The target is a ribosomal-protein-alanine N-acetyltransferase from Idiomarinaceae. The site lies along an exposed edge of its β-sheet and takes in the neighbouring loops and part of a helix.

Target sequence: MKRDELSSERVFVANVERLTPDMMQIEKQAHAVPWSAQVFGLCFGGGYRVVGLYLLEASGAARIIGYSVVHKVLDELSLMNVAVDPEYRGRGFGRLLMDDMIACASDEQGALQWRIFLEVREGNASAIGLYESLGFEEVGRRPEYYQPARAGDSREDAVVMVLGD

The starting design, a 68-residue minibinder: MSDLSDDELIDRLVEAIQELYARNRKNMSIYYTDNGRPIIRYKGRRIDITGMTIEEIVEALEEILEEE

In silico complex, binder last:
């Protein structure tokens, strides 16, 4: 797939130092059970890295349209959260955030130096498909891990996936 | 003043940000202060871009790229 089949929009990634209302708006819209501002805010402490995906507007202003949250413990990375503003889905931006995380875990020759773990709702076929396309493999499941997406539904299993095993 | 169109300046800005980030992924960040002032931070440098034109921002970032 050629690069020009993706949006040619003016996007870039950069580290995020502070939680903003725009990020909380994306969080509420992107996830069935969003993080609270308190939980998200804890990820601006040690051991965490928050990367924002920004759209550079014609005015020169940068608008955040997605983000990732990664936690490093010893020699392993855990993807704690990844979100793209629903208005911007389907343009390869989730993959762009994942590619950045993988690049951060790789040496100059592209060889992965750390294993990367994630957990995902078993019903999130789109996310699972993306992770599989990047080489993640299922290694386990956590029964009834996630709160139900809708009131009255049963809890949902997590699929545990790893890159670099 | 500048021979470049706004579109060309925006493309140069994106490229400069991308290059700074690629050189040191952990030390390039963007945030807004409580008063809404946009800040670019790179390797301990704090660049307050409030009121800067796109051309001024491009020049500032490209100067940092040349220093490295």
């Amino acid at each position: 797939m050629k690069r020009d089949e993706l949006s040619s929009e003016r996007v870039f990634v950069a580290n995020v130092e502070r939680l903003t209302p725009d990020m909380m708006q994306i969080e509420k819209q992107a996830h069935a059970v969003p993080w609270s501002a308190q939980v998200f805010g804890l990820c601006f402490g040690g051991g965490y890295r928050v990367v924002g995906l920004y759209l550079l507007e014609a005015s020169g202003a940068a608008r955040i349209i997605g983000y990732s949250v990664v936690h490093k413990v010893l020699d392993e990375l855990s993807l704690m959260n990844v979100a793209v503003d629903p208005e911007y889905r389907g343009r390869g931006f989730g993959r762009l955030l994942m590619d950045d995380m993988i690049a951060c875990a790789s040496d100059e020759q592209g060889a992965l130096q750390w294993r990367i773990f994630l957990e995902v709702r078993e019903g999130n076929a789109s996310a699972i498909g993306l992770y599989e396309s990047l080489g993640f493999e299922e290694v386990g499941r956590r029964p009834e891990y996630y709160q139900p997406a809708r009131a009255g539904d049963s809890r949902e299993d997590a699929v545990v996936m790893v890159l670099g095993d | 003043m500048s021979d470049l169109s706004d579109d060309e300046l925006i493309d140069r800005l994106v490229e400069a940000i991308q290059e700074l980030y690629a050189r040191n992924r952990k030390n390039m960040s963007i945030y807004y202060t409580d008063n809404g002032r946009p800040i670019i931070r790179y390797k301990g440098r704090r660049i307050d871009i409030t009121g800067m034109t796109i051309e001024e921002i491009v020049e500032a970032l490209e100067e940092i790229l040349e220093e490295e």

All structures and binding effects here are computed, not measured.

The binder's first helix lies across the target's Arg10, Phe12 and Leu56, and reaches the target's Arg49 and Asp100 at its far end. A loop leads into the binder's first strand, which pairs with the target backbone at Asn15. Each mutant is made from, and compared with, the parent sequence, meaning the best design so far.

For the binder carrying arginine in place of Leu13, predicted association with the target is strongly disfavored relative to the parent sequence. Leu13, on the first helix, rests against the target's Leu56, whereas the mutant cannot be placed reliably on the target. The likely cost is forcing a charge into a hydrophobic contact.

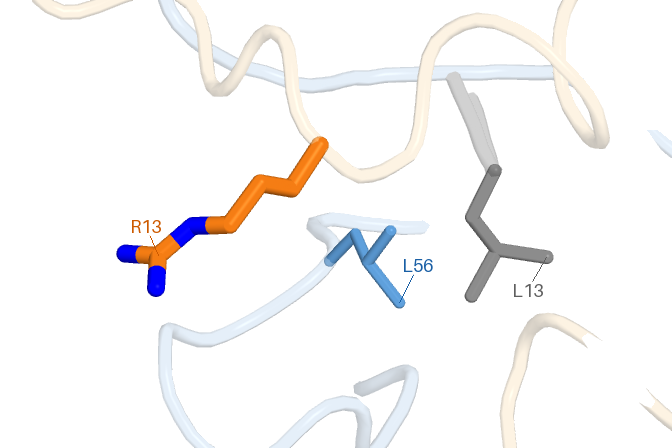
Arginine in place of Leu13 near the target's Leu56, overlaid on the parent's pose, with the old side chain gray, the new one orange and the target blue. In every panel, a dashed line is a polar contact in that particular model; a bond that most other predictions lack is treated as absent in the text.

Computed for tryptophan in place of Arg25 together with valine in place of Met28: much weaker binding. In the parent, Arg25 in the loop forms a salt bridge with the target's Asp100 and touches its Cys104, while Met28 pairs backbone to backbone with the target's Asn15. No dependable complex emerges for the mutant. A bulky indole or a β-branched valine might disturb this junction, but their effects cannot be separated.

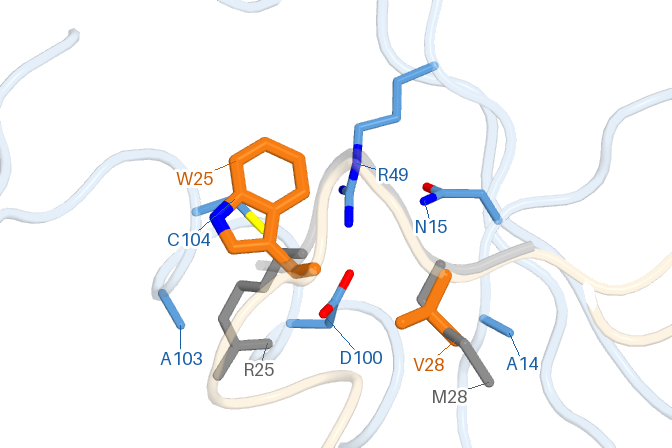
Tryptophan in place of Arg25 and valine in place of Met28, with the target's Asn15, Arg49, Asp100 and Cys104.

With proline in place of Ile10 and aspartate in place of Ser29, the binder is expected to bind far less avidly. Ile10 had leaned on the target's Arg10, Leu56 and Ala58, and Ser29 had hydrogen-bonded to the target's Glu17. The mutant's position is uncertain, and both substitutions are plausible causes: proline disrupts helices, and aspartate would set one carboxylate against another.

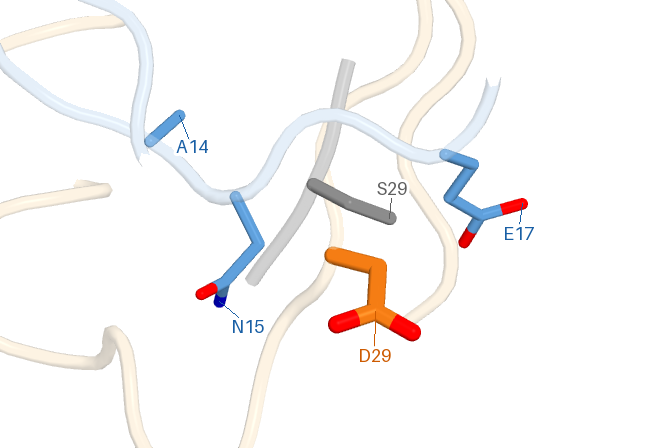
Aspartate in place of Ser29, overlaid on the parent's pose beside the target's Ala14, Asn15 and Glu17.

The binder is next modified with alanine in place of Arg41, and its predicted affinity falls. Arg41 extends from the second strand to form a salt bridge with the target's Glu17, which alanine scarcely reaches. Since this substitution comes alone, it suggests that the charge pair is useful, and that a new bond from the Lys26 backbone to the target's Asn15 does not make up for it.

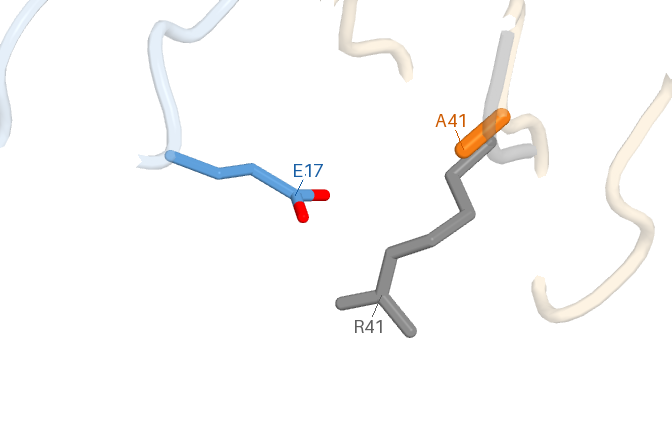
Alanine in place of Arg41, with the target's Glu17.

With phenylalanine in place of Val14 and alanine in place of Tyr21, the modelled affinity is much lower. Phe14 keeps valine's contacts and adds the target's Val11 and Phe12. Further along the helix, however, Ala21 gives up everything tyrosine did: packing against the target's Val13, Ala14 and Asp100, and hydrogen bonding to its Arg49 and Asp100. That loss looks the likelier cause, though crowding by Phe14 cannot be excluded.

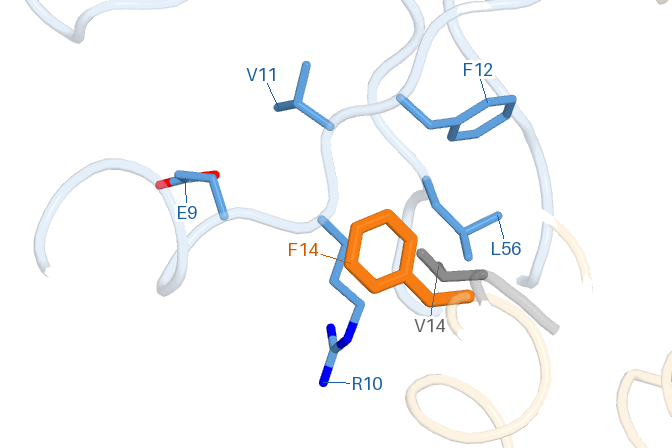
Phenylalanine in place of Val14, among the target's Arg10, Val11, Phe12 and Leu56.

Carrying histidine in place of Gln18 and methionine in place of Arg41, the mutant is predicted to be a far weaker binder than the parent sequence. His18 preserves the hydrogen bond to the backbone of the target's Val11 and adds contact with its Phe12, but Met41 lets go of the target's Glu17. The lost salt bridge probably contributes. The drop exceeds that seen with Ala41, so histidine may carry a cost that the contacts do not reveal.

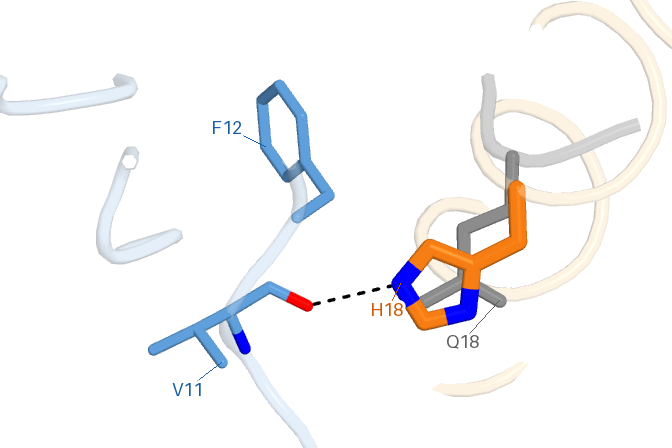
Histidine in place of Gln18, with the target's Val11 and Phe12.

For the binder carrying tyrosine in place of Lys26 and glutamine in place of Pro38, computed association is favored over the parent sequence. Lys26 only grazed the target, whereas the tyrosine ring lies against the target's Arg49 and Cys104 and removes a positive charge from beside that arginine. On the second strand, where proline made no lasting contact, Gln38 hydrogen-bonds to the backbone of the target's Ala62. Either gain could outweigh the contacts lost by the binder's Ile10 and Gln18. Both substitutions are carried forward.

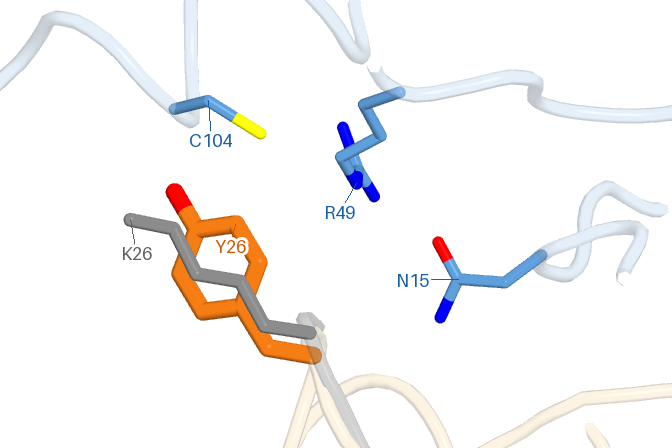
Tyrosine in place of Lys26, with the target's Asn15, Arg49 and Cys104.

Computed for tyrosine in place of Ile17: essentially unaltered binding. Both side chains reach from the first helix to the target's Phe12, so the larger ring apparently adds little to what isoleucine provides. The parent sequence keeps Ile17.

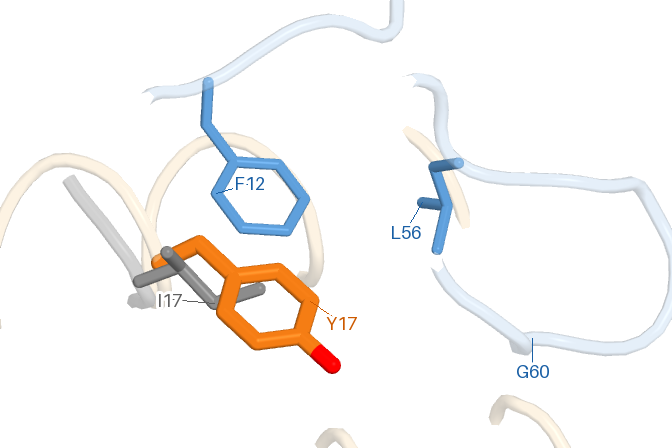
Tyrosine in place of Ile17, with the target's Phe12, Leu56 and Gly60.

With isoleucine in place of Tyr31, the binder is expected to bind much as before. Tyr31, on the first strand, spans the target's Glu17 and Arg18, and isoleucine touches only the glutamate. With other contacts shifting in both directions, the ring seems dispensable, but the substitution is not adopted.

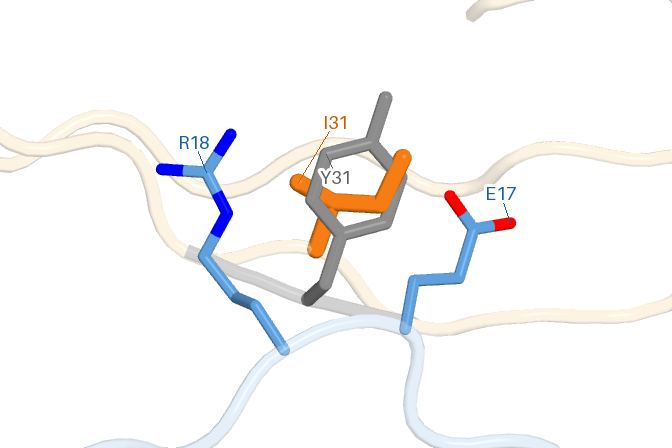
Isoleucine in place of Tyr31, with the target's Glu17 and Arg18.

The binder is then modified with isoleucine in place of Leu13, and its predicted affinity rises. Either isomer contacts the target's Leu56, and the visible gains are nearby. The binder's Ile10 regains the target's Leu56 and Ala58, and the backbone of the binder's Asp7 bonds to the target's Arg10, although Ile30 and Ile54 in the binder each lose a contact. The different branching may seat the first helix more snugly. Ile13 joins the parent sequence.

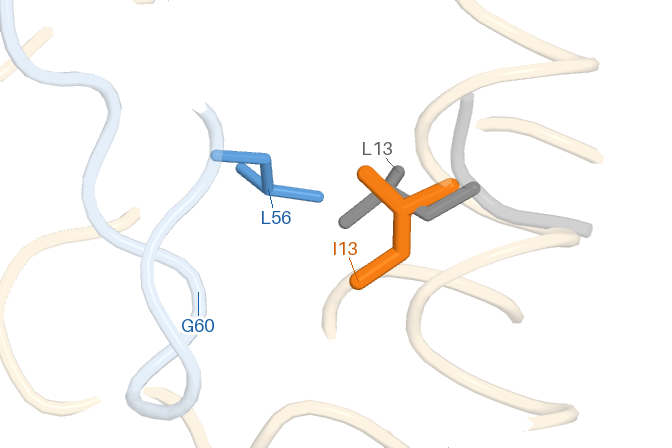
Isoleucine in place of Leu13, with the target's Leu56 and Gly60.

After alanine is put in place of Asp11 and histidine in place of Gln38, the computed affinity is far lower. Asp11 had formed a salt bridge with the target's Arg10, and Gln38 had bonded to the backbone of the target's Ala62. The mutant has no trustworthy bound arrangement. Disturbing two separate polar anchors may explain that, though either substitution might suffice.

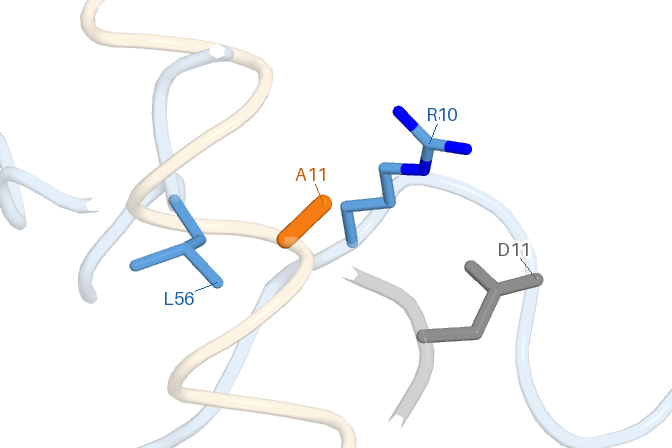
Alanine in place of Asp11, overlaid on the parent's pose beside the target's Arg10 and Leu56.

Carrying leucine in place of Ile17 and valine in place of Ile30, the mutant is predicted to bind about as well as the parent sequence. Leu17 still meets the target's Phe12. Val30 loses the target's Ala14 but retains its Phe12 and Tyr54, along with the backbone pairing to its Asn15. These conservative substitutions seem to preserve the hydrophobic patch, and neither is kept.

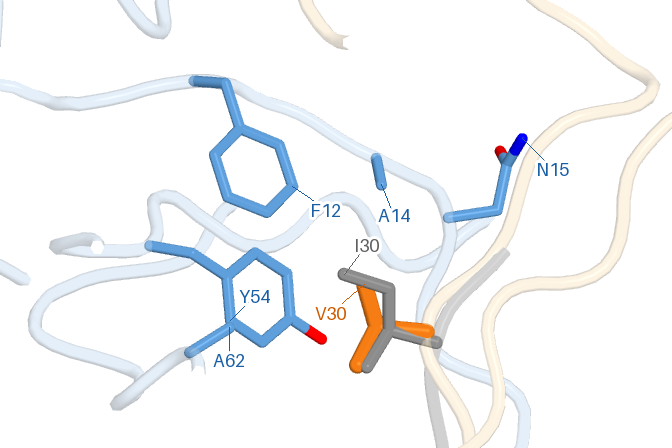
Valine in place of Ile30, with the target's Phe12, Ala14, Asn15 and Tyr54.

For the binder carrying phenylalanine in place of Tyr21 and glutamine in place of Ile54, modelled association is strongly disfavored. Phe21 packs as tyrosine did but, lacking the hydroxyl, cannot hydrogen-bond to the target's Arg49 and Asp100. On the second helix, Gln54 turns a marginal contact into a bond with the backbone of the target's Ala58. Both mutants lacking Tyr21 fare badly, and both also lose the bond from the binder's Gln18 to the target's Val11. This points to the hydroxyl, although neither mutant isolates it.

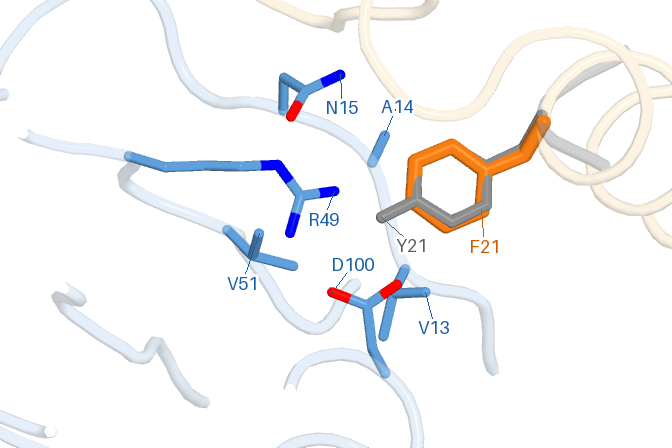
Phenylalanine in place of Tyr21, with the target's Val13, Ala14, Arg49 and Asp100.

Computed for arginine in place of Ile57: much weaker binding. Ile57, on the second helix, touches the target's Gly60, and arginine keeps that contact and even hydrogen-bonds to the glycine backbone. The contacts therefore do not explain the result. Perhaps a long, charged side chain is costly to desolvate here, or upsets the binder's own packing.

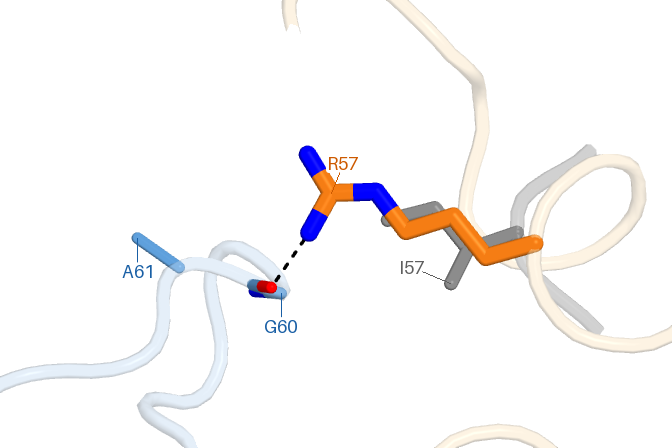
Arginine in place of Ile57, with the target's Gly60 and Ala61.

With serine in place of Tyr31 and lysine in place of Arg41, the binder is predicted to bind about as avidly as before. Ser31 trades the ring's packing for a hydrogen bond to the target's Glu17, and Lys41 maintains the salt bridge to that same residue. Set beside the alanine and methionine mutants, this suggests that positive charge is what counts at position 41. The parent sequence is unchanged.

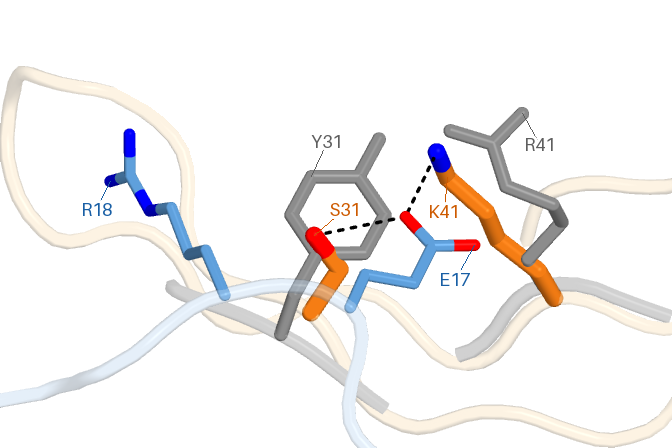
Serine in place of Tyr31 and lysine in place of Arg41, with the target's Glu17 and Arg18.

The binder is modified with tyrosine in place of Ile17 and proline in place of Arg25, and its computed affinity holds roughly steady. Tyr17 again rests on the target's Phe12. Pro25, like arginine in this parent, touches the target's Cys104 and bonds through its backbone to the target's Asn15, and it adds a backbone bond to the target's Arg49. This loop position seems to work largely through its main chain. Neither substitution is retained.

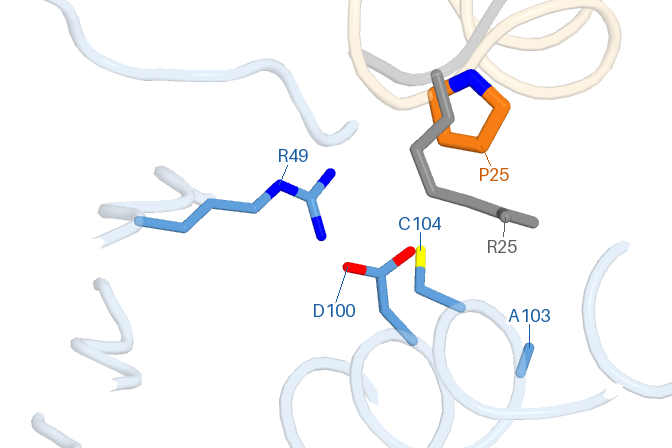
Proline in place of Arg25, with the target's Arg49, Asp100, Ala103 and Cys104.

After tyrosine is put in place of Asp11 and valine in place of Ile13, the predicted affinity is lower. Tyr11 lies against the target's Glu9 instead of pairing with its Arg10, and the binder's Asp7 loses its backbone bond to that arginine. Val13 still reaches the target's Leu56. The missing salt bridge would fit the earlier Ala11 mutant, but the smaller valine may share the blame.

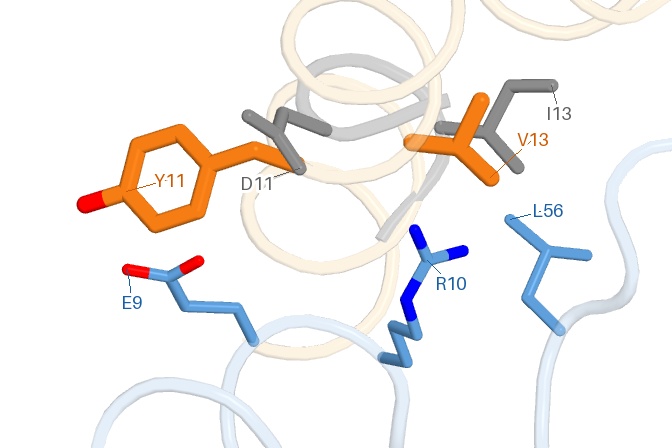
Tyrosine in place of Asp11 and valine in place of Ile13, with the target's Glu9, Arg10 and Leu56.

Carrying leucine in place of Met28 and aspartate in place of Tyr32, the mutant is predicted to be a stronger binder than the parent sequence. Leu28 keeps the pairing with the target's Asn15 and picks up the target's Ala14, which the binder's Ile30 releases while gaining a backbone pairing with the target's Glu17. Asp32 loses tyrosine's bond to the target's Ala62 but keeps the backbone bond to its Arg18, whose charge may suit an acidic neighbour. Longer strand pairing is a plausible reason for the gain, though neither substitution can be credited alone. Both are kept.

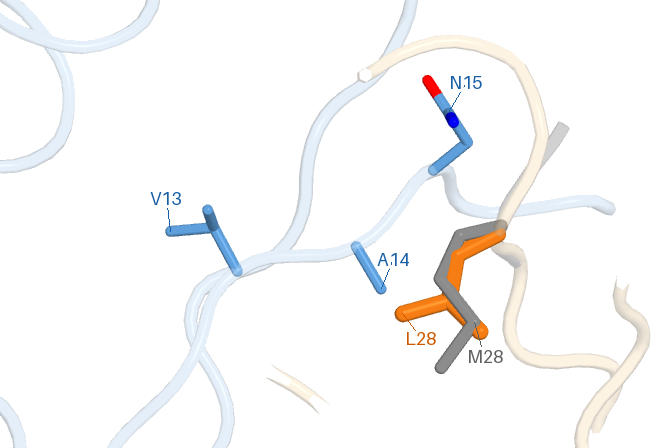
Leucine in place of Met28, with the target's Val13, Ala14 and Asn15.

This mutant is the best design overall, combining Ile13, Tyr26, Leu28, Asp32 and Gln38. It is predicted to bind far better than the starting design, with a confidently modelled interface.

Final sequence: MSDLSDDELIDRIVEAIQELYARNRYNLSIYDTDNGRQIIRYKGRRIDITGMTIEEIVEALEEILEEE

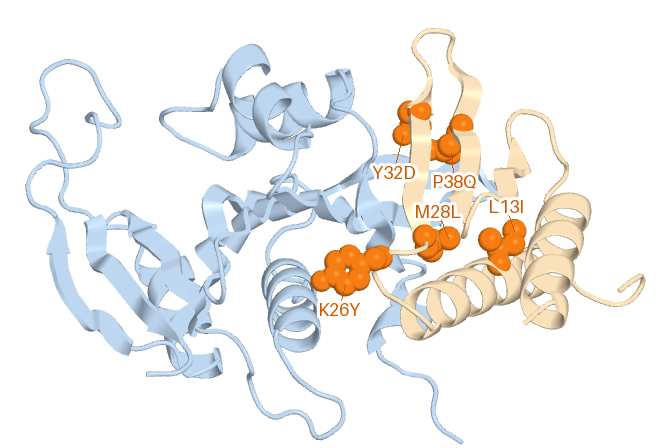
The whole final complex, with the target pale blue, the binder pale orange and the side chains that differ from the start as orange spheres.

Against this target, the predictions favor a binder that extends the sheet and covers the adjacent hydrophobic patch. Binder positions 28 and 30 supply backbone pairing to the target's Asn15 and Glu17, with aliphatic side chains over its Ala14, Phe12 and Tyr54. On the first helix, positions 10, 13 and 14 present aliphatic groups to the target's Leu56, with isoleucine preferred to leucine at 13, and position 17 can meet the target's Phe12 with either an aliphatic or an aromatic group.

Around that core, they favor matched polar partners: Asp11 for the target's Arg10, Tyr21 with its hydroxyl for the target's Arg49 and Asp100, and arginine or lysine at 41 for the target's Glu17. The binder's Tyr26 and Gln38 are favored as a pair, as are its Leu28 and Asp32, while position 31 is permissive and position 25 accepts proline. The predictions argue against arginine at hydrophobic positions 13 and 57, and against removing the charge at 41. Less certainly, since these came in double mutants, they also argue against replacing the binder's Asp11 or Tyr21, and against proline in the first helix, tryptophan at 25 with valine at 28, or an acid at 29 facing the target's Glu17.